Side-chain changes in a minibinder against glycine cleavage system H protein

The target, glycine cleavage system H protein from Betaproteobacteria: MNHPDTLRYTDTHEWVRIEQDGSVTVGITDHAQDALGDVVFLQLPEIGQQVARSDSMAVIESVKSASDIHAPVSGTVTAVNPPVADAPEQVNKDPYGAWMFVIKPDDAGELDVLMDAARYTASIA

The starting design, an 87-residue minibinder: SRRMTREEKLERKRERARRSMERLAERALEEAEEMKEEGASLEEVEEVGREVADIFSRIKRRAFPGDPEMAEVAGEILEELFRRIRQ

Modelled complex:
């Protein structure tokens, strides 16, 4: 499984890229897409939506299963990626390029609880 | 810039889901046609349609709970899919 060292991770298999402006870009890991199988449907959150850490904020369906995508931090959704919802198989092809949404965190301190790649890789072993 | 209403946002979500369901149905039809060319029985081919129906059921339940417009959309797409599979 490929889990870039430049990202942070949740225990529910979201990856998080911390941007220079402090916002976070979110998708699902290579481990998650492999476990789901062929992704056929992705419903993204709304720009302006407020979320609390661990809230279910998006829905992903595959041919064999379904999952919720959870907020890695509390904050406000500032961007979504409609091309990925229009071509959800991109989640399988390139999970780290198939970003889904961006959150502006309410509290940057919540980023401290996210796992690095080594911790995440150990958690799924 | 103009804020979208809650109804406009829901309608965009419905339209995106409709496109996804149509794409799934078209992929299923292509698979069904290939199976027919390889000698599959009608019952074997119809199983492809039932798999799509299961996926639509999950999408409706999880993303559009209690939404009659999405139930109607899914039903229309499934009816057309099974009609074409059976041709």
């Amino acid at each position: 499984m490929n889990h870039p060292d430049t990202l942070r991770y949740t225990d529910t298999h979201e990856w998080v890229r911390i941007e220079q402006d402090g916002s976070v870009t979110v998708g699902i890991t290579d481990h998650a897409q492999d476990a789901l199988g062929d992704v056929v449907f992705l419903q993204l959150p709304e720009i302006g939506q407020q979320v609390a850490r661990s809230d279910s904020m998006a829905v992903i369906e595959s041919v064999k299963s379904a999952s919720d995508i959870h907020a890695p931090v509390s904050g406000t959704v500032t961007a979504v990626n409609p091309p990925v919802a229009d071509a959800p198989e991109q989640v399988n092809k390139d999970p780290y390029g198939a970003w889904m949404f961006v959150i502006k965190p309410d509290d940057a301190g919540e980023l401290d609880v996210l796992m690095d790649a080594a911790r995440y890789t150990a958690s799924i072993a | 810039s103009r804020r979208m209403t809650r109804e406009e946002k829901l309608e965009r979500k419905r339209e995106r889901a409709r496109r996804s369901m149509e794409r799934l149905a078209e992929r299923a039809l292509e698979e069904a046609e290939e199976m027919k060319e390889e000698g599959a029985s009608l019952e074997e081919v119809e199983e492809v349609g039932r798999e799509v129906a299961d996926i639509f059921s999950r999408i409706k339940r999880r993303a559009f709970p209690g939404d009659p417009e999405m139930a109607e959309v899914a039903g229309e797409i499934l009816e057309e899919l099974f009609r074409r599979i059976r041709q």

The site on the target has a hydrophobic patch, formed by Val40, Phe41 and Val59 on strands and Val63 in a loop. It also offers several acidic side chains, including Glu46 in a loop, Glu61 and Asp68 on strands, and Asp86 in a helix. All structures here are computed, and every statement about binding is a prediction drawn from them, not a measurement.

The binder meets this site with two helices. From helix 1, Lys9 and Lys13 reach target Glu46, while Arg16, Arg19 and Arg23 engage Asp86, Ala17 touches Phe41 and Leu24 touches Val40. From helix 2, Ile55 rests on target Val63, Ile59 and Ala63 rest on Phe41, and Arg58 and Arg62 pair with Glu61. Each variant is compared with the reference, the best design so far, which at first is the starting design.

1. The A63V variant is predicted to associate with the target less readily than the reference. In helix 2, binder Ala63 touches only target Phe41, whereas valine also reaches Gln43 and Val59. Elsewhere, however, binder Lys13 and Arg16 lose their salt bridges to target Glu46 and Asp86, and binder Arg62 loses its hydrogen bond to the Ser67 backbone. These losses may outweigh the added packing.

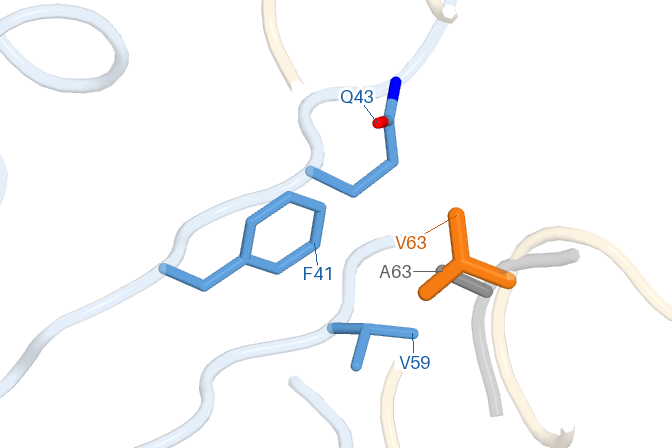
A63V, with the old side chain in gray, the new one in orange, and target Phe41, Gln43 and Val59 in blue. In every panel, a dashed line is a polar contact in that particular model; only those that persist from model to model count as bonds in the text.

2. R62Q hurts predicted binding. Binder Arg62, in helix 2, forms salt bridges with target Glu61 and Asp68, lies against Ala66 and hydrogen-bonds to the Ser67 backbone. The variant cannot be placed reliably, so its contacts are unknown, but a shorter, neutral glutamine cannot supply those charge pairs.

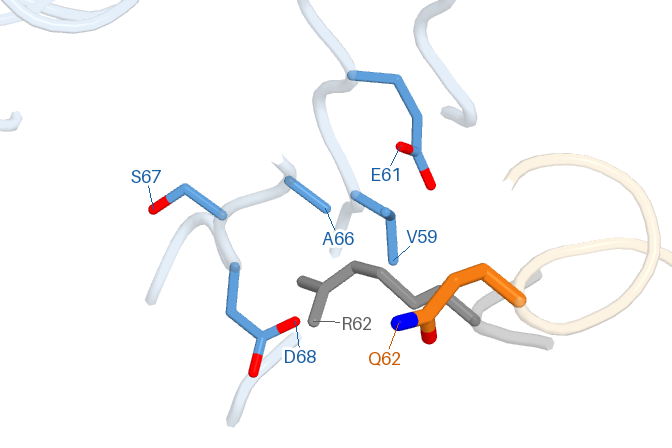
R62Q beside target Val59, Glu61, Ala66, Ser67 and Asp68.

3. I59W is a large predicted impairment. Binder Ile59, in helix 2, sits against target Phe41 and Glu61. No dependable arrangement emerges with tryptophan, whose broad ring system may not fit a space that suits a compact, branched side chain.

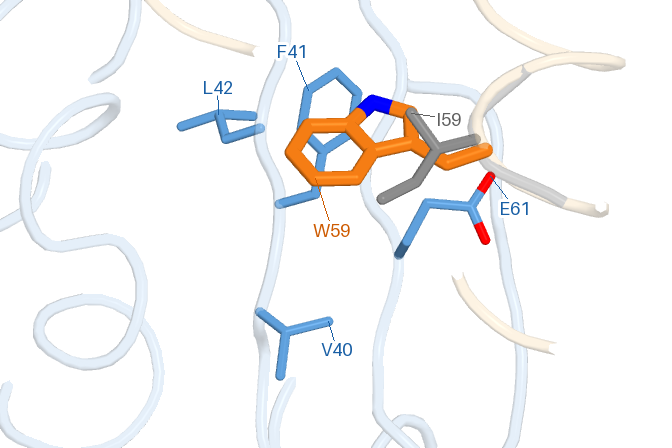
I59W laid onto the earlier design's pose, near target Val40, Phe41, Leu42 and Glu61.

4. The computed effect of R58L on binding is strongly unfavorable. From helix 2, binder Arg58 pairs with target Glu61 and donates a hydrogen bond to the Ser62 backbone. A leucine side chain can do neither, which may be why the model finds no convincing way to seat this variant.

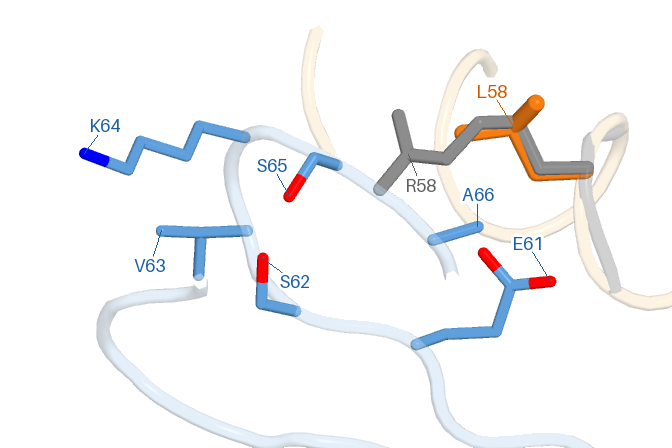
R58L alongside the target segment from Glu61 to Ala66.

5. For the R16H variant, binding is predicted to improve. Binder Arg16, in helix 1, touches target Ala85 and forms a salt bridge with Asp86. Histidine keeps the Ala85 contact and trades the salt bridge for a hydrogen bond to the backbone of target Leu42. Binder Arg23 also loses its bond to the Asp86 backbone. A short, less flexible side chain anchored to a strand plausibly repays both losses. R16H is carried forward in the new reference.

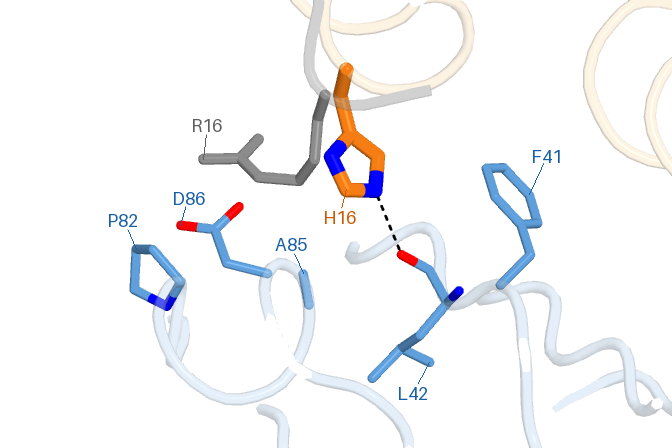
R16H among target Phe41, Leu42, Pro82, Ala85 and Asp86.

6. H16F greatly destabilizes the modelled complex. Phenylalanine keeps a ring at binder position 16 and might still cover target Ala85, but it has no nitrogen to bond with the Leu42 backbone. Although the variant's placement is uncertain, the result suggests that histidine contributes more than a flat surface.

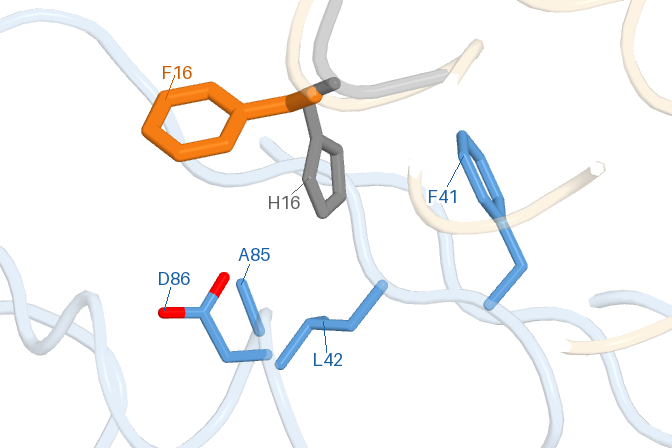
H16F with target Phe41, Leu42, Ala85 and Asp86.

7. The L24W variant is expected to associate far less readily than the reference. Binder Leu24, in helix 1, makes a hydrophobic contact with target Val40. Tryptophan is also hydrophobic, yet yields no trustworthy complex, so its size or shape is the likely difficulty.

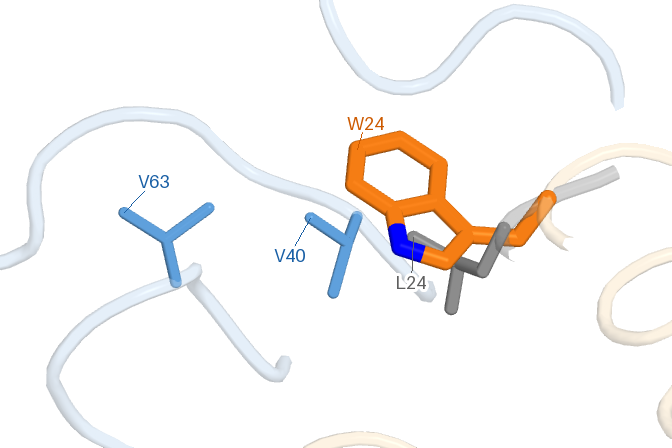
L24W near target Val40 and Val63.

8. A63V, now made alongside His16, helps predicted binding. The binder's new valine gives up alanine's contact with target Phe41 and settles against Gln43 and Val59. The only loss elsewhere is the packing of binder Lys13 against target Glu46. In variant 1 the same change costs several polar interactions, so its value appears to depend on the residue at binder position 16. The reference now carries R16H+A63V.

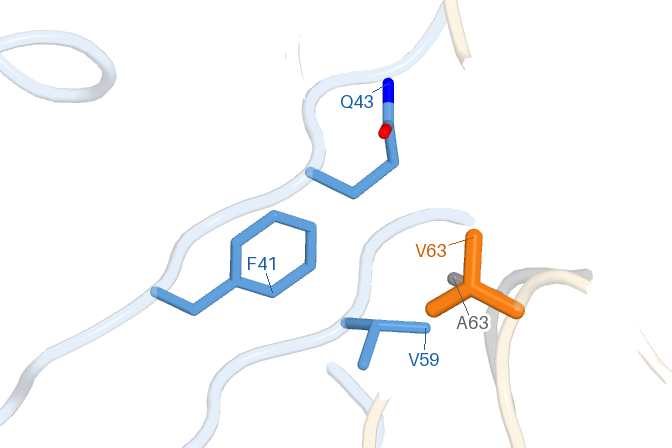
A63V beside target Phe41, Gln43 and Val59.

9. L24R+R58L is a severe predicted impairment. Binder position 24 exchanges its packing against target Val40 for a hydrogen bond to the Val39 backbone. In the reference, binder Arg58 pairs with target Glu61, bonds to the backbones of Ser62 and Val63, and touches Ser65; leucine contacts only target Val63. The binder also moves. Its Lys9 gains a salt bridge to target Glu46, and Lys13 and His16 reach Phe41 and Pro82, respectively. However, His16 loses its bond to target Leu42, and binder Ser20 and Ile59 leave Phe41. The damage cannot be divided between the changes, though R58L alone is harmful in variant 4.

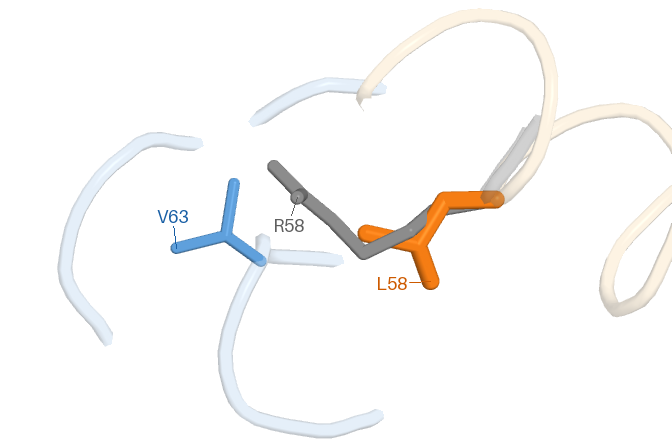
R58L near target Val63, with the old binder laid onto the new pose.

10. The computed effect of L24I+E33R on binding is favorable. Both changes lie in binder helix 1. Isoleucine touches target Val40 as leucine does, and position 33 makes no lasting target contact as either glutamate or arginine. Elsewhere, binder Arg62 gains a contact with target Val59. Isoleucine might fit better, or added positive charge might suit the acidic site, but the contacts do not reveal which change matters. Both join R16H+A63V in the reference.

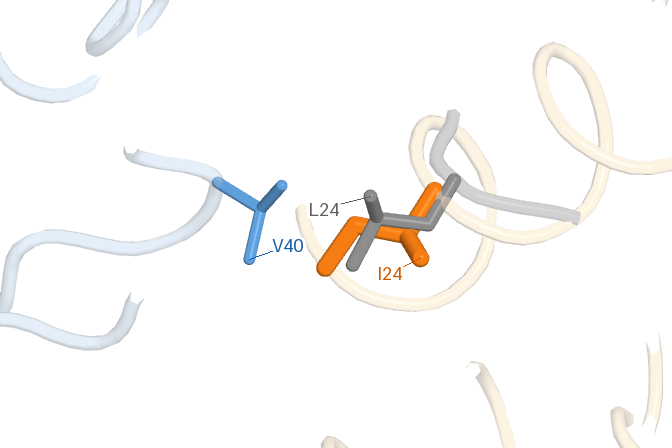
L24I next to target Val40.

11. For R58L on this updated reference, predicted binding deteriorates sharply. The change again removes the binder's charged group that engages target Glu61 and the backbones of Ser62 and Val63, and no reliable complex results. The gains at other positions apparently cannot replace this arginine.

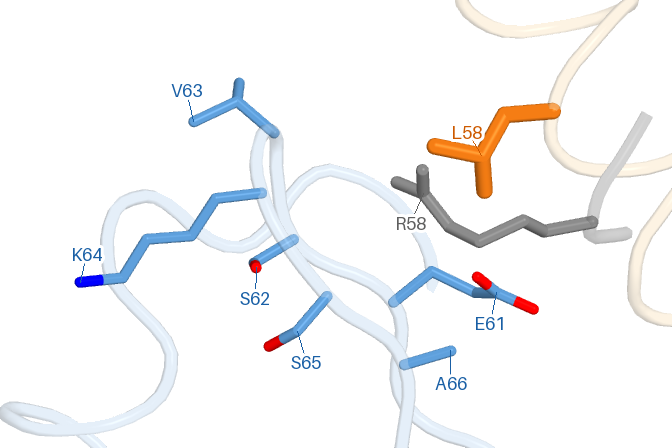
R58L with target Glu61, Ser62, Val63, Lys64, Ser65 and Ala66.

12. R58V strongly destabilizes the modelled complex and leaves the binder's position unresolved. Valine is smaller than leucine and equally unable to pair with target Glu61 or bond to the adjacent backbone. The shared outcome points to the loss of arginine's reach and polar tip more than to any peculiarity of leucine.

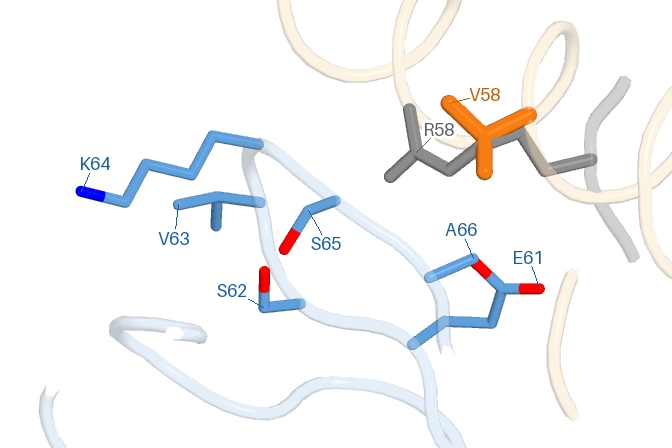
R58V beside target residues Glu61 through Ala66.

13. The H16W variant is predicted to associate much less readily than the reference, and its contacts cannot be assigned. Tryptophan has a ring NH, but on a larger frame and in a different position from histidine's. Together with H16F, this suggests that binder position 16 needs suitable size and geometry to bond with target Leu42 while touching Ala85.

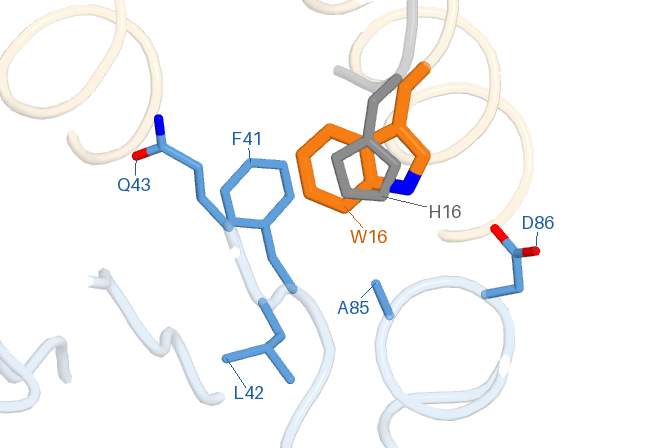
H16W among target Phe41, Leu42, Gln43, Ala85 and Asp86.

14. A17L+R58Y badly hurts predicted binding, and the model settles on no clear arrangement. Binder Ala17, in helix 1, lies against target Phe41, where leucine may be too large. Tyrosine at binder position 58 can donate a hydrogen bond but cannot replace the salt bridge to target Glu61. Either change, or both, could be responsible.

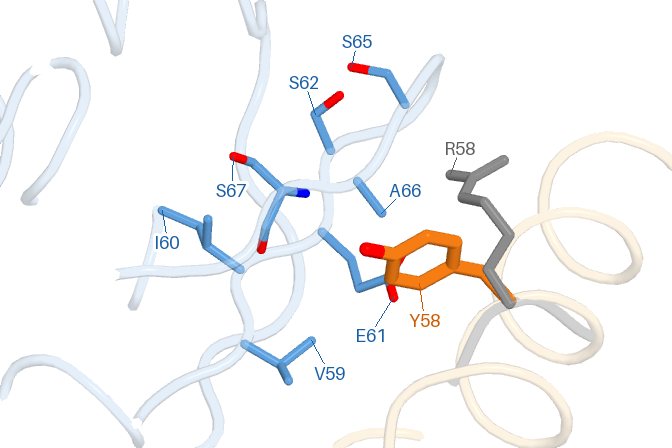
R58Y laid onto the earlier design's pose, near target Val59, Ile60, Glu61, Ser62, Ser65, Ala66 and Ser67.

15. A17I is a major predicted impairment. Here binder Arg58 stays intact, so replacing the methyl group of Ala17 is enough to leave the complex poorly defined. Branched isoleucine probably crowds target Phe41 and keeps helix 1 from approaching closely.

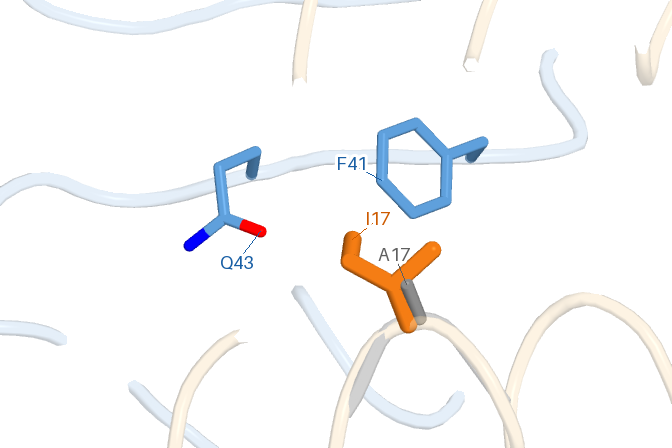
A17I laid onto the earlier design's pose, beside target Phe41 and Gln43.

16. The computed effect of I59N on binding is highly unfavorable. Binder Ile59 offers a nonpolar surface to target Phe41 and Glu61, and asparagine substitutes a polar amide whose contacts remain uncertain. Read with I59W, this suggests that the position needs both hydrophobic character and moderate size.

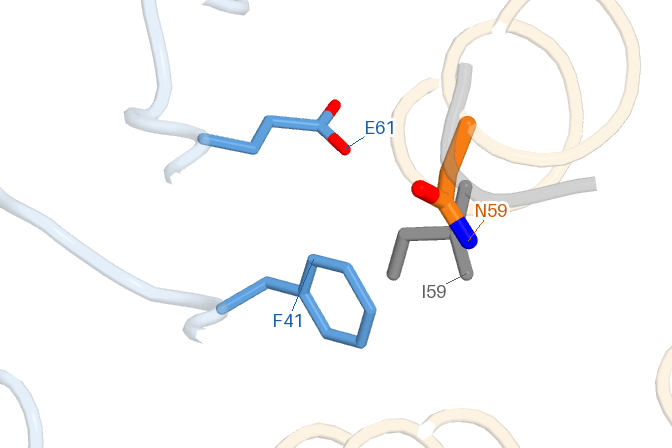
I59N with target Phe41 and Glu61.

The best design is variant 10, which carries R16H+L24I+E33R+A63V. Its interface is modelled with confidence, and it is predicted to bind far better than the starting design.

Its sequence: SRRMTREEKLERKREHARRSMERIAERALEEAREMKEEGASLEEVEEVGREVADIFSRIKRRVFPGDPEMAEVAGEILEELFRRIRQ

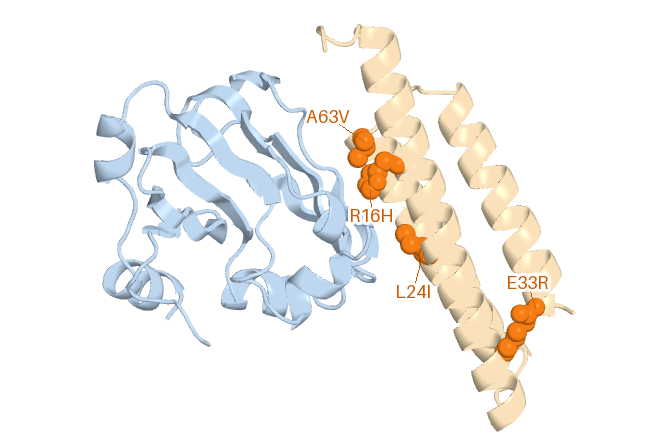
The whole final complex, with the target in pale blue, the binder in pale orange and the side chains of R16H+L24I+E33R+A63V as orange spheres.

Against this target, the predictions favor compact side chains over the hydrophobic patch. Binder Ala17, Ser20 and Ile59 meet target Phe41, binder Ile24 and Ile55 cover target Val40, and Ile55 also touches target Val63. The binder's own Val63 lies against target Gln43 and Val59, and is favored with His16 present but not with Arg16. Binder Ile24 and Arg33 are supported only as a pair.

Around that patch, the predictions favor specific polar anchors. Binder position 16 does best with histidine, bonded to the target's Leu42 backbone. Position 58 calls for arginine, which engages target Glu61 and the backbones of Ser62 and Val63. Position 62 prefers arginine to glutamine and pairs with target Asp68. Binder Arg12 and Arg27 add salt bridges to target Glu46 and Glu89 in the final model, though no variant tests them.

The changes to avoid in the binder, by these predictions, are uncharged replacements for Arg58 or Arg62, larger rings at position 16, extra bulk at 17, tryptophan at 24 or 59, and a polar amide at 59.